Scientist: The target is a ferredoxin from Alcaligenaceae: MTTPAAGLSRNADEPQGDGAPGARHRIELCRDSSCQAMGGDRLANHVRKKLGCEFHSHSCDGVFALEPVDCLGLCARSPGMLIDGIPYAQLTPRRFDKILDYIRKAAS
The starting design is an 84-residue minibinder: SPELRAVVRKSNLSKKDKRRLLRIVDRNARELAALLRQPDGGAEAAMVRVSILMKEAGFSSRQIMAFQDAMIEQFGLLNPAANN

Backbone model:
Amino acid sequence: MTTPAAGLSRNADEPQGDGAPGARHRIELCRDSSCQAMGGDRLANHVRKKLGCEFHSHSCDGVFALEPVDCLGLCARSPGMLIDGIPYAQLTPRRFDKILDYIRKAAS
Amino acid sequence: SPELRAVVRKSNLSKKDKRRLLRIVDRNARELAALLRQPDGGAEAAMVRVSILMKEAGFSSRQIMAFQDAMIEQFGLLNPAANN
């Protein structure tokens, strides 16, 4: 939580609670069966725990929407995801955390 | 950062696209070097930053993945989590 109240000029651009997440970033995590065989289930459990939300929802702070996706064309380098349309492959829980850390810092 | 220039040179990109990407890396060299120096997760941070810059510059997902593949190969050799 930032303490400077001055300089906050965010318009109310997306109301919360209308069913569609108004998150600043969209994560599409591959749920294809080949990704699951490569550890995708373990990664998905980690991602839900890390974000504090389920698929089709958003993180508690509203920064990330989490959606499943079947095919990213990343199956040879699974598990993979898109963040805002940018692909990331060969994910582990650790690599996901590091990617998330960077994007959170860049968004703030 | 000679490490990132080496990654670009080894990536599966056309000569033209490697030249474009080298310009991006060179223009952002100070920031990327600072990211790589982070003691934990620096390679991931640099990879994410370059991927965002590539997307903004109009590179396709395939081209971005070619860069990421080379990054993972370069730094994955120092990380035993990847099996050969």
């Amino acid at each position: 939580m930032t303490t400077p109240a001055a300089g906050l000029s965010r318009n109310a651009d997306e109301p919360q609670g209308d069913g569609a997440p108004g998150a600043r970033h969209r994560i599409e995590l591959c749920r294809d069966s080949s990704c699951q065989a490569m550890g995708g289930d373990r990664l998905a459990n980690h991602v839900r725990k890390k974000l504090g939300c389920e698929f089709h929802s958003h993180s508690c702070d509203g920064v990330f929407a989490l959606e499943p996706v079947d095919c990213l064309g990343l199956c040879a380098r699974s598990p993979g995801m898109l963040i805002d349309g940018i692909p990331y492959a060969q994910l582990t829980p650790r690599r996901f955390d590091k990617i998330l850390d960077y994007i959170r810092k860049a968004a703030s | 950062s000679p490490e990132l220039r080496a990654v670009v040179r080894k990536s599966n990109l056309s000569k033209k696209d490697k030249r474009r990407l080298l310009r991006i890396v060179d223009r952002n060299a100070r920031e990327l070097a600072a990211l790589l120096r982070q003691p934990d997760g620096g390679a991931e941070a640099a990879m994410v930053r370059v991927s965002i810059l590539m997307k903004e510059a109009g590179f396709s997902s395939r081209q971005i993945m070619a860069f990421q593949d080379a990054m993972i190969e370069q730094f994955g050799l120092l990380n035993p989590a990847a099996n050969n």
Where do they meet?

Colleague: The site spans a target helix carrying R94, R95, K98, I99, Y102 and I103, a strand from I86 to A89, and nearby loops. The binder's third helix lies against both helix and strand, while its fourth covers the strand and loops. Every structure and outcome here comes from a computer prediction, with no laboratory measurement behind it.

Scientist: What does N12K/Q63D do, in a binder loop and the fourth helix?

Colleague: Predicted binding is essentially unchanged. Neither position has a steady contact with the target, before or after, so the starting design stays.

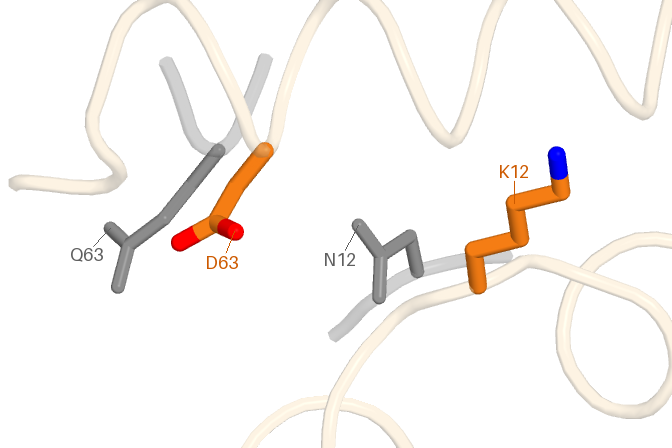
Binder replacements N12K/Q63D, with no target residue close enough to draw; close-ups show old side chains in gray, new ones in orange and target residues in blue. Throughout, dashed lines are the polar contacts of just the one model drawn; only those that persist from model to model count as bonds in the text.

Scientist: And K55Y/Q68S, in the third and fourth helices?

Colleague: That is predicted to bind about as tightly. Tyrosine rests on target I86 as lysine does. Serine gives up Q68's hydrogen bond to the target's P87 backbone and its packing on Y88, and binder M65 leaves target L74. Those contacts appear dispensable here.

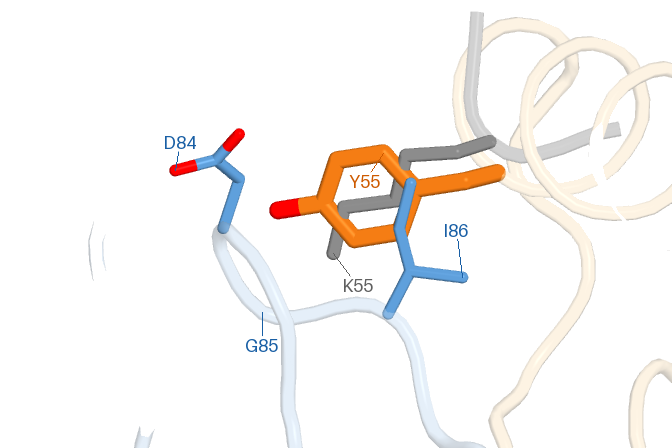
K55Y beside target D84, G85 and I86.

Scientist: What about D40E/S51T, in a loop and the third helix?

Colleague: The pair is predicted to weaken binding. D40 forms salt bridges with target R94 and K98, but the longer glutamate keeps only K98. T51 settles against target Y88, while neighboring binder I52 loses target I86. Either loss could matter.

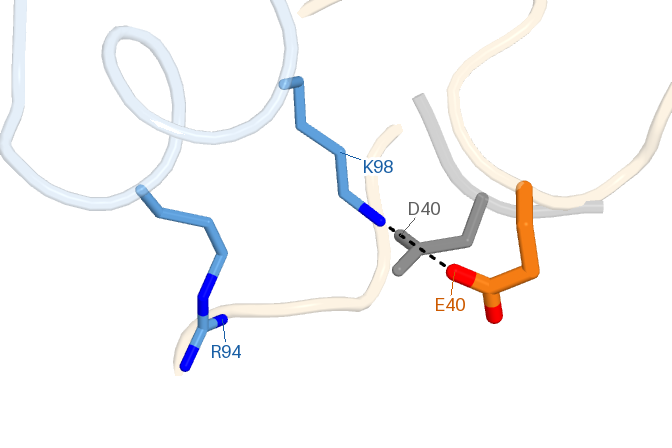
D40E with target R94 and K98.

Scientist: How does R49V/S51D/Q68H fare?

Colleague: It is predicted to bind much more weakly, with no reliable placement on the target. R49 normally lies against target Y102, and S51 grazes I86 and Y88. A charge beside those greasy side chains may be costly, but the three replacements can't be separated.

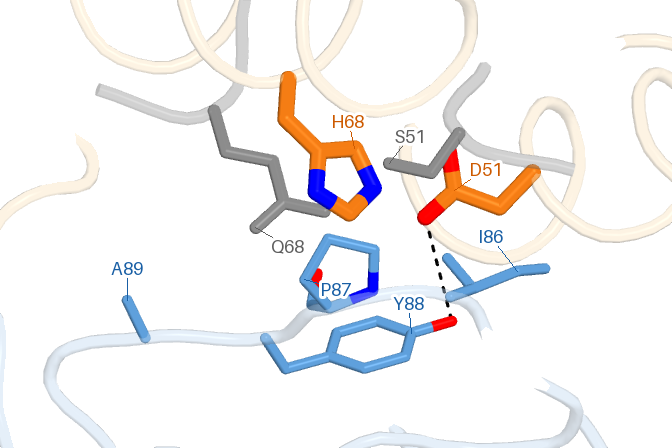
Q68H and S51D near target I86, P87, Y88 and A89.

Scientist: What happens with L35M/E44K, in the second and third helices?

Colleague: Predicted binding weakens sharply, and the binder's position becomes uncertain. L35 ordinarily touches target Y102, and E44 pairs with target R95 beside K98. Lysine would bring a positive charge to that positive patch, a plausible cause, though methionine may contribute.

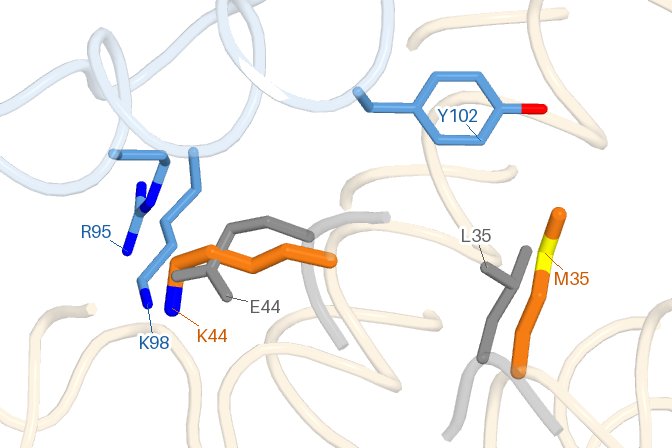
E44K and L35M near target R95, K98 and Y102.

Scientist: And E44V/V48N/Q68K?

Colleague: This variant is predicted to bind far more weakly, without a trustworthy arrangement. V48 normally nestles among target Y88, I99, Y102 and I103, a hydrophobic patch that should suit polar asparagine poorly. Valine at 44 also cannot form a salt bridge.

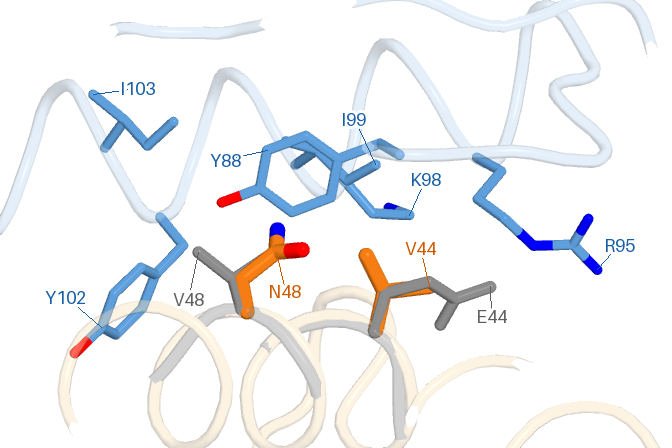
V48N and E44V, laid onto the earlier design's pose, near target Y88, R95, K98, I99, Y102 and I103.

Scientist: What about G41W/S61Y, in a loop and the fourth helix?

Colleague: Together they are predicted to weaken binding. W41 leans on target R94 and K98, which glycine hardly reaches, and Y61 keeps target P87 while hydrogen-bonding to the target's L72 backbone. But binder L35 loses Y102, D40 loses R94, and E44 loses K98. The added bulk seems to displace existing contacts.

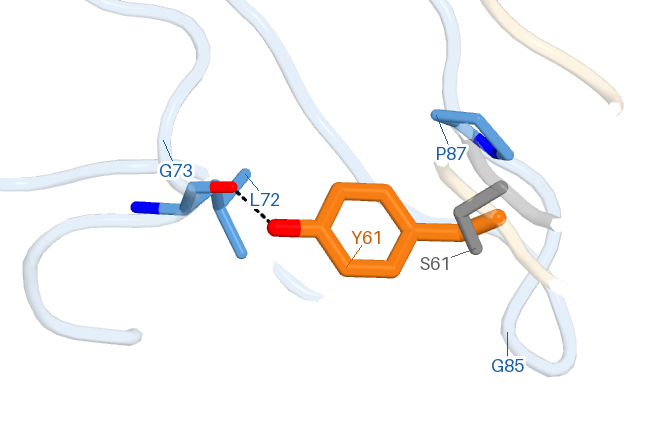
S61Y among target L72, G73, G85 and P87.

Scientist: How about R49V/I64R?

Colleague: The variant is predicted to bind much more weakly, with no dependable position. I64 offers target P87 a nonpolar surface, and arginine would put a charge there. Valine may also be too short to cover target Y102.

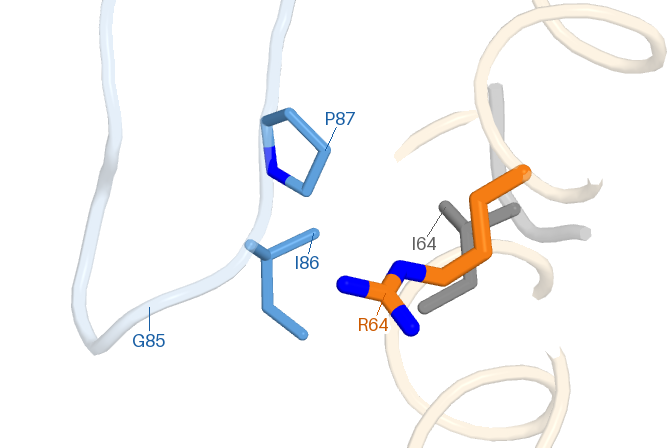
I64R near target G85, I86 and P87.

Scientist: And E44P/R49L, both in the third helix?

Colleague: It is predicted to bind more weakly. Leucine still meets target Y102, while proline keeps K98 but loses both the packing and the salt bridge with R95. That loss is the likelier explanation, though neither replacement appears alone.

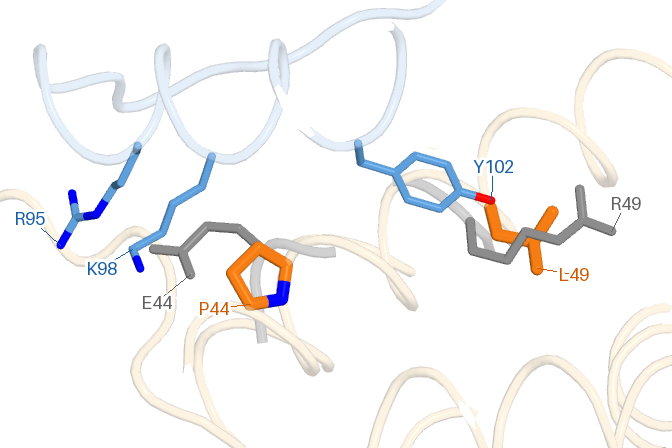
E44P and R49L with target R95, K98 and Y102.

Scientist: What does K55I/Q68P/D69E do?

Colleague: It is predicted to weaken binding greatly, leaving no credible complex. Proline in the middle of the fourth helix could break it, disturbing D69's neighboring salt bridge to target R77. The other two replacements may share responsibility.

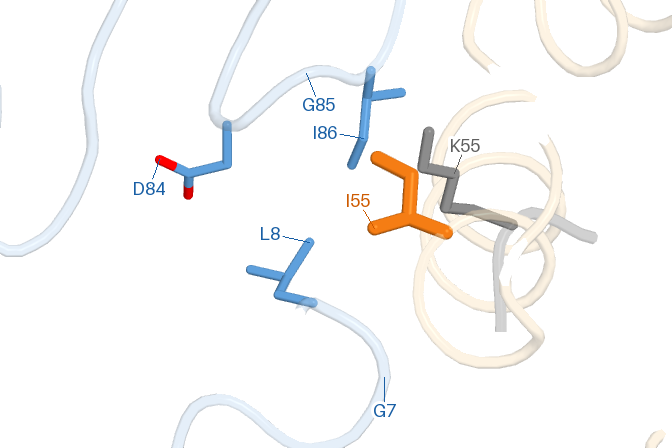
K55I near target G7, L8, D84, G85 and I86.

Scientist: And I52L/M65T, in the third and fourth helices?

Colleague: Predicted binding holds about level. Leucine covers target I86 as isoleucine does. The shorter threonine keeps target P87 but lets go of L74, while binder I72 picks up target R95. The starting design remains the best design so far.

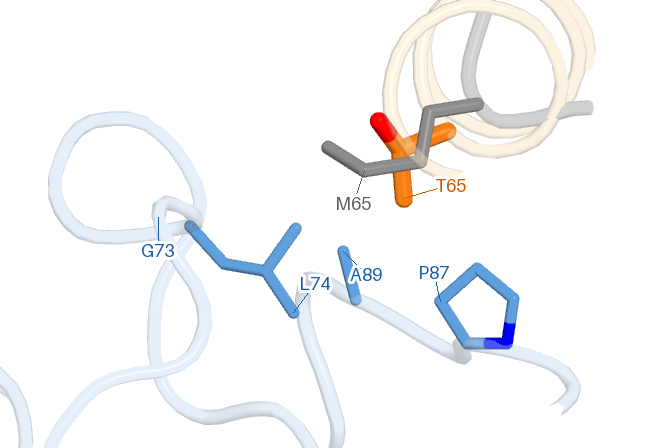
M65T near target G73, L74, P87 and A89.

Scientist: What about E44M/R49E/Q68R?

Colleague: That is predicted to bind far more weakly, and its placement is unreliable. Methionine removes the charge that pairs with target R95, while the other replacements put an acid by Y102 and a long base by P87. Any could contribute.

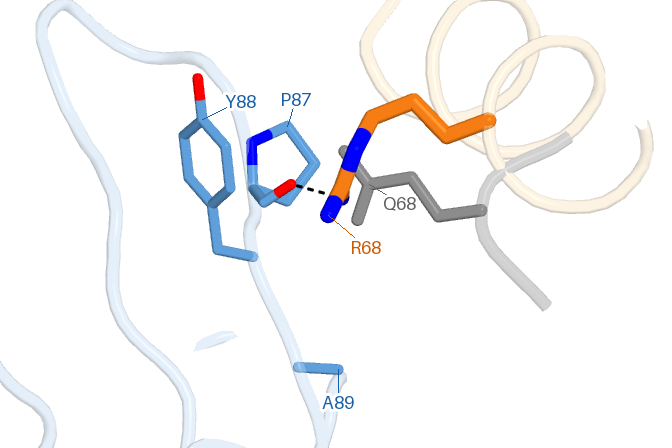
Q68R near target P87, Y88 and A89.

Scientist: How does A45H/V48F fare, within the third helix?

Colleague: It is predicted to weaken binding substantially. H45 still touches target Y102, and F48 spreads to R95 and K98 but loses I103. Binder L35 comes off Y102, and Q68 off target Y88. I infer that two rings crowd a space that alanine and valine fit closely.

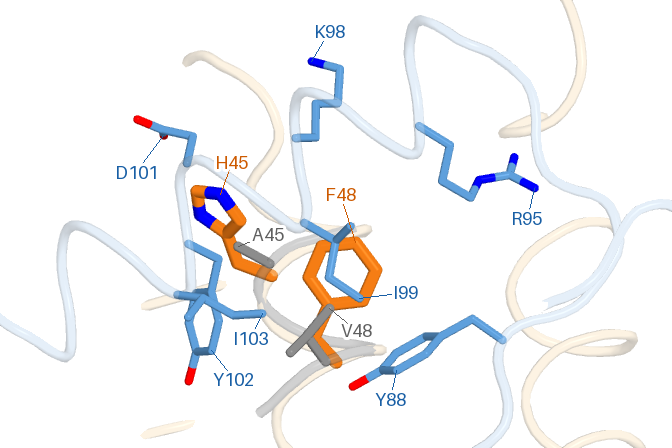
V48F and A45H against target Y88, R95, K98, I99, D101, Y102 and I103.

Scientist: And R49W/I52L/K55E?

Colleague: Predicted binding is much weaker. L52 and E55 both stay on target I86, but tryptophan only brushes Y102, which binder L35 also loses. Since I52L is tolerated alongside M65T, suspicion falls on poorer coverage of Y102 or the charge reversal at 55.

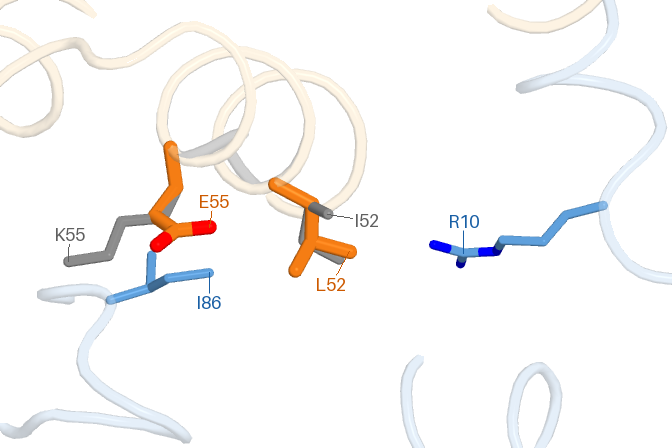
I52L and K55E near target R10 and I86, with the old binder laid onto the new pose.

Scientist: What happens with R49M/S61A?

Colleague: The variant is predicted to bind about equally well. Methionine keeps target Y102 and alanine keeps P87. This suggests that arginine's long, flexible stem matters more than its charge, and that serine's hydroxyl is unnecessary.

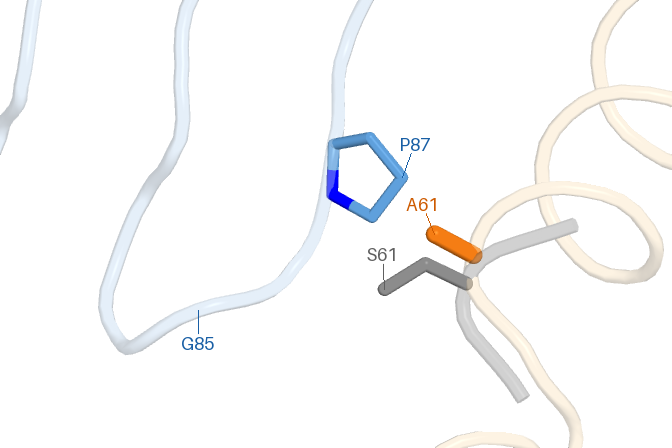
S61A beside target G85 and P87.

Scientist: What about D40Y/E44D/K55L?

Colleague: It is predicted to bind more tightly, and becomes the best design so far. Y40 trades two salt bridges for packing on target K98, whose hydrocarbon stem can suit an aromatic ring. D44 retains the R95 salt bridge, and L55 stays on target I86. Binder M47 gains target Y88, binder L77 gains R95, and binder P80 makes a backbone hydrogen bond to R94, though Q68 leaves Y88. This variant alone cannot assign the credit.

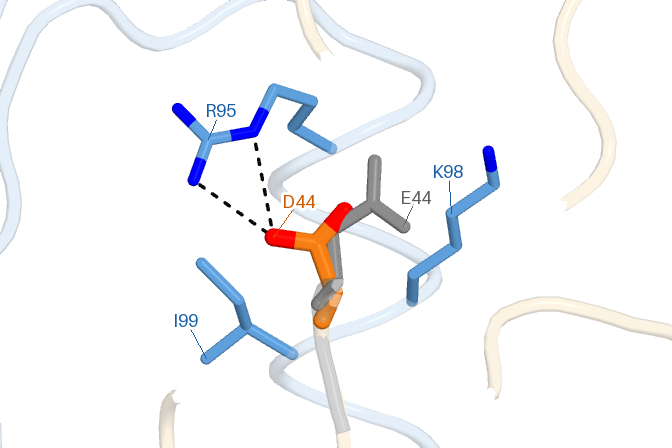
E44D with target R95, K98 and I99.

Scientist: On that design, what does V48M/Q68F do?

Colleague: It is predicted to bind far more weakly, with no convincing placement. Methionine may overfill the space V48 occupies among target Y88, I99, Y102 and I103. Phenylalanine cannot hydrogen-bond to target P87, but serine's earlier tolerance suggests bulk is the greater concern.

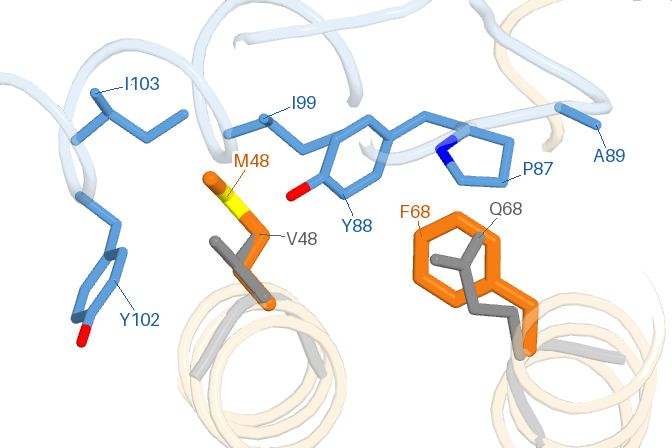
V48M and Q68F, laid onto the earlier design's pose, near target P87, Y88, A89, I99, Y102 and I103.

Scientist: And D44E/L55K, which restores two starting residues?

Colleague: That is predicted to strengthen binding, so it is carried forward with Y40. Glutamate keeps the salt bridge and, with its extra carbon, packs on target R95 and I99 as well as K98. K55 still meets target I86, and binder L77 leaves R95. Glutamate's reach is a plausible reason, though lysine may help.

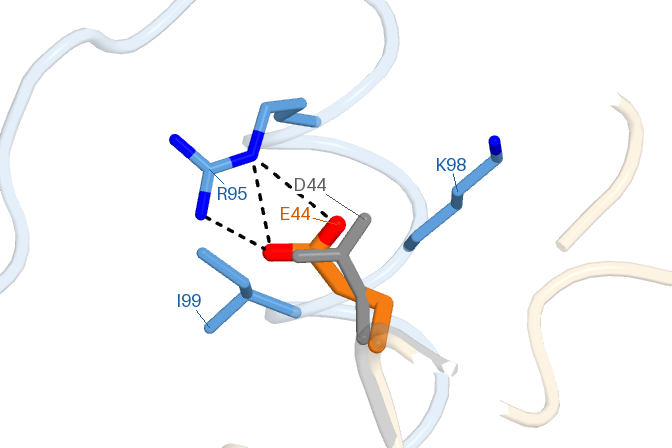
D44E with target R95, K98 and I99.

Scientist: How about E3R/N12K/E56Q, in the first helix, a loop and the third helix?

Colleague: It is predicted to bind much more weakly, and is not kept. None of these positions steadily touches the target, so their contacts don't explain it. Binder E44 does switch its salt bridge from target R95 to K98 and loses I99, while binder L77 gains a backbone hydrogen bond to R95. Added positive charge facing a basic site might be responsible.

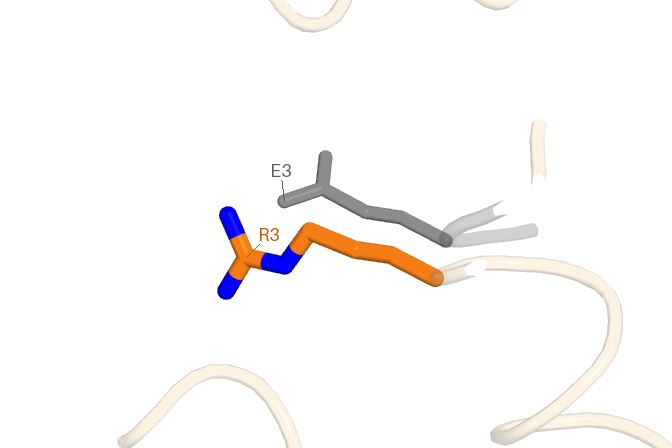
E3R, with no target residue close enough to draw.

Scientist: Which design is best overall?

Colleague: The one left after D44E/L55K: SPELRAVVRKSNLSKKDKRRLLRIVDRNARELAALLRQPYGGAEAAMVRVSILMKEAGFSSRQIMAFQDAMIEQFGLLNPAANN
It is predicted to bind much more tightly than the start, with a confidently modelled interface. Its only net change is D40Y, which isolates that replacement as the source of the predicted gain.

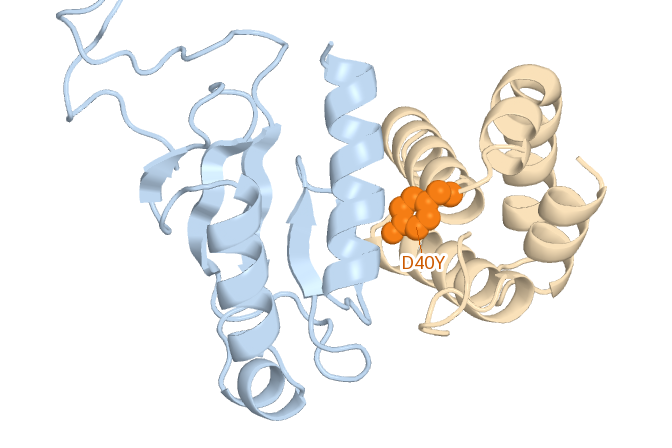
The whole final complex, target in pale blue and binder in pale orange, with the changed side chain as orange spheres.

Scientist: So what does this target want from a binder?

Colleague: The predictions favor a compact hydrophobic center, with V48 among target Y88, I99, Y102 and I103, and M47 on Y88. Target Y102 is best surrounded by binder L35, a small A45 and a long, flexible arginine or methionine at 49. At the basic patch, they favor tyrosine at 40 against target K98 and glutamate at 44 paired with R95.

Along the strand, they favor isoleucine or leucine at 52 on target I86 and a nonpolar I64 on P87, with D69 pairing with target R77 nearby. Binder positions 55, 61 and 65 allow some variety, and 68 accepts glutamine or serine. They disfavor crowding 45 and 48, losing the acid at 44, putting proline or bulky groups at 68, and making the binder markedly more positive, though each warning rests on combined replacements.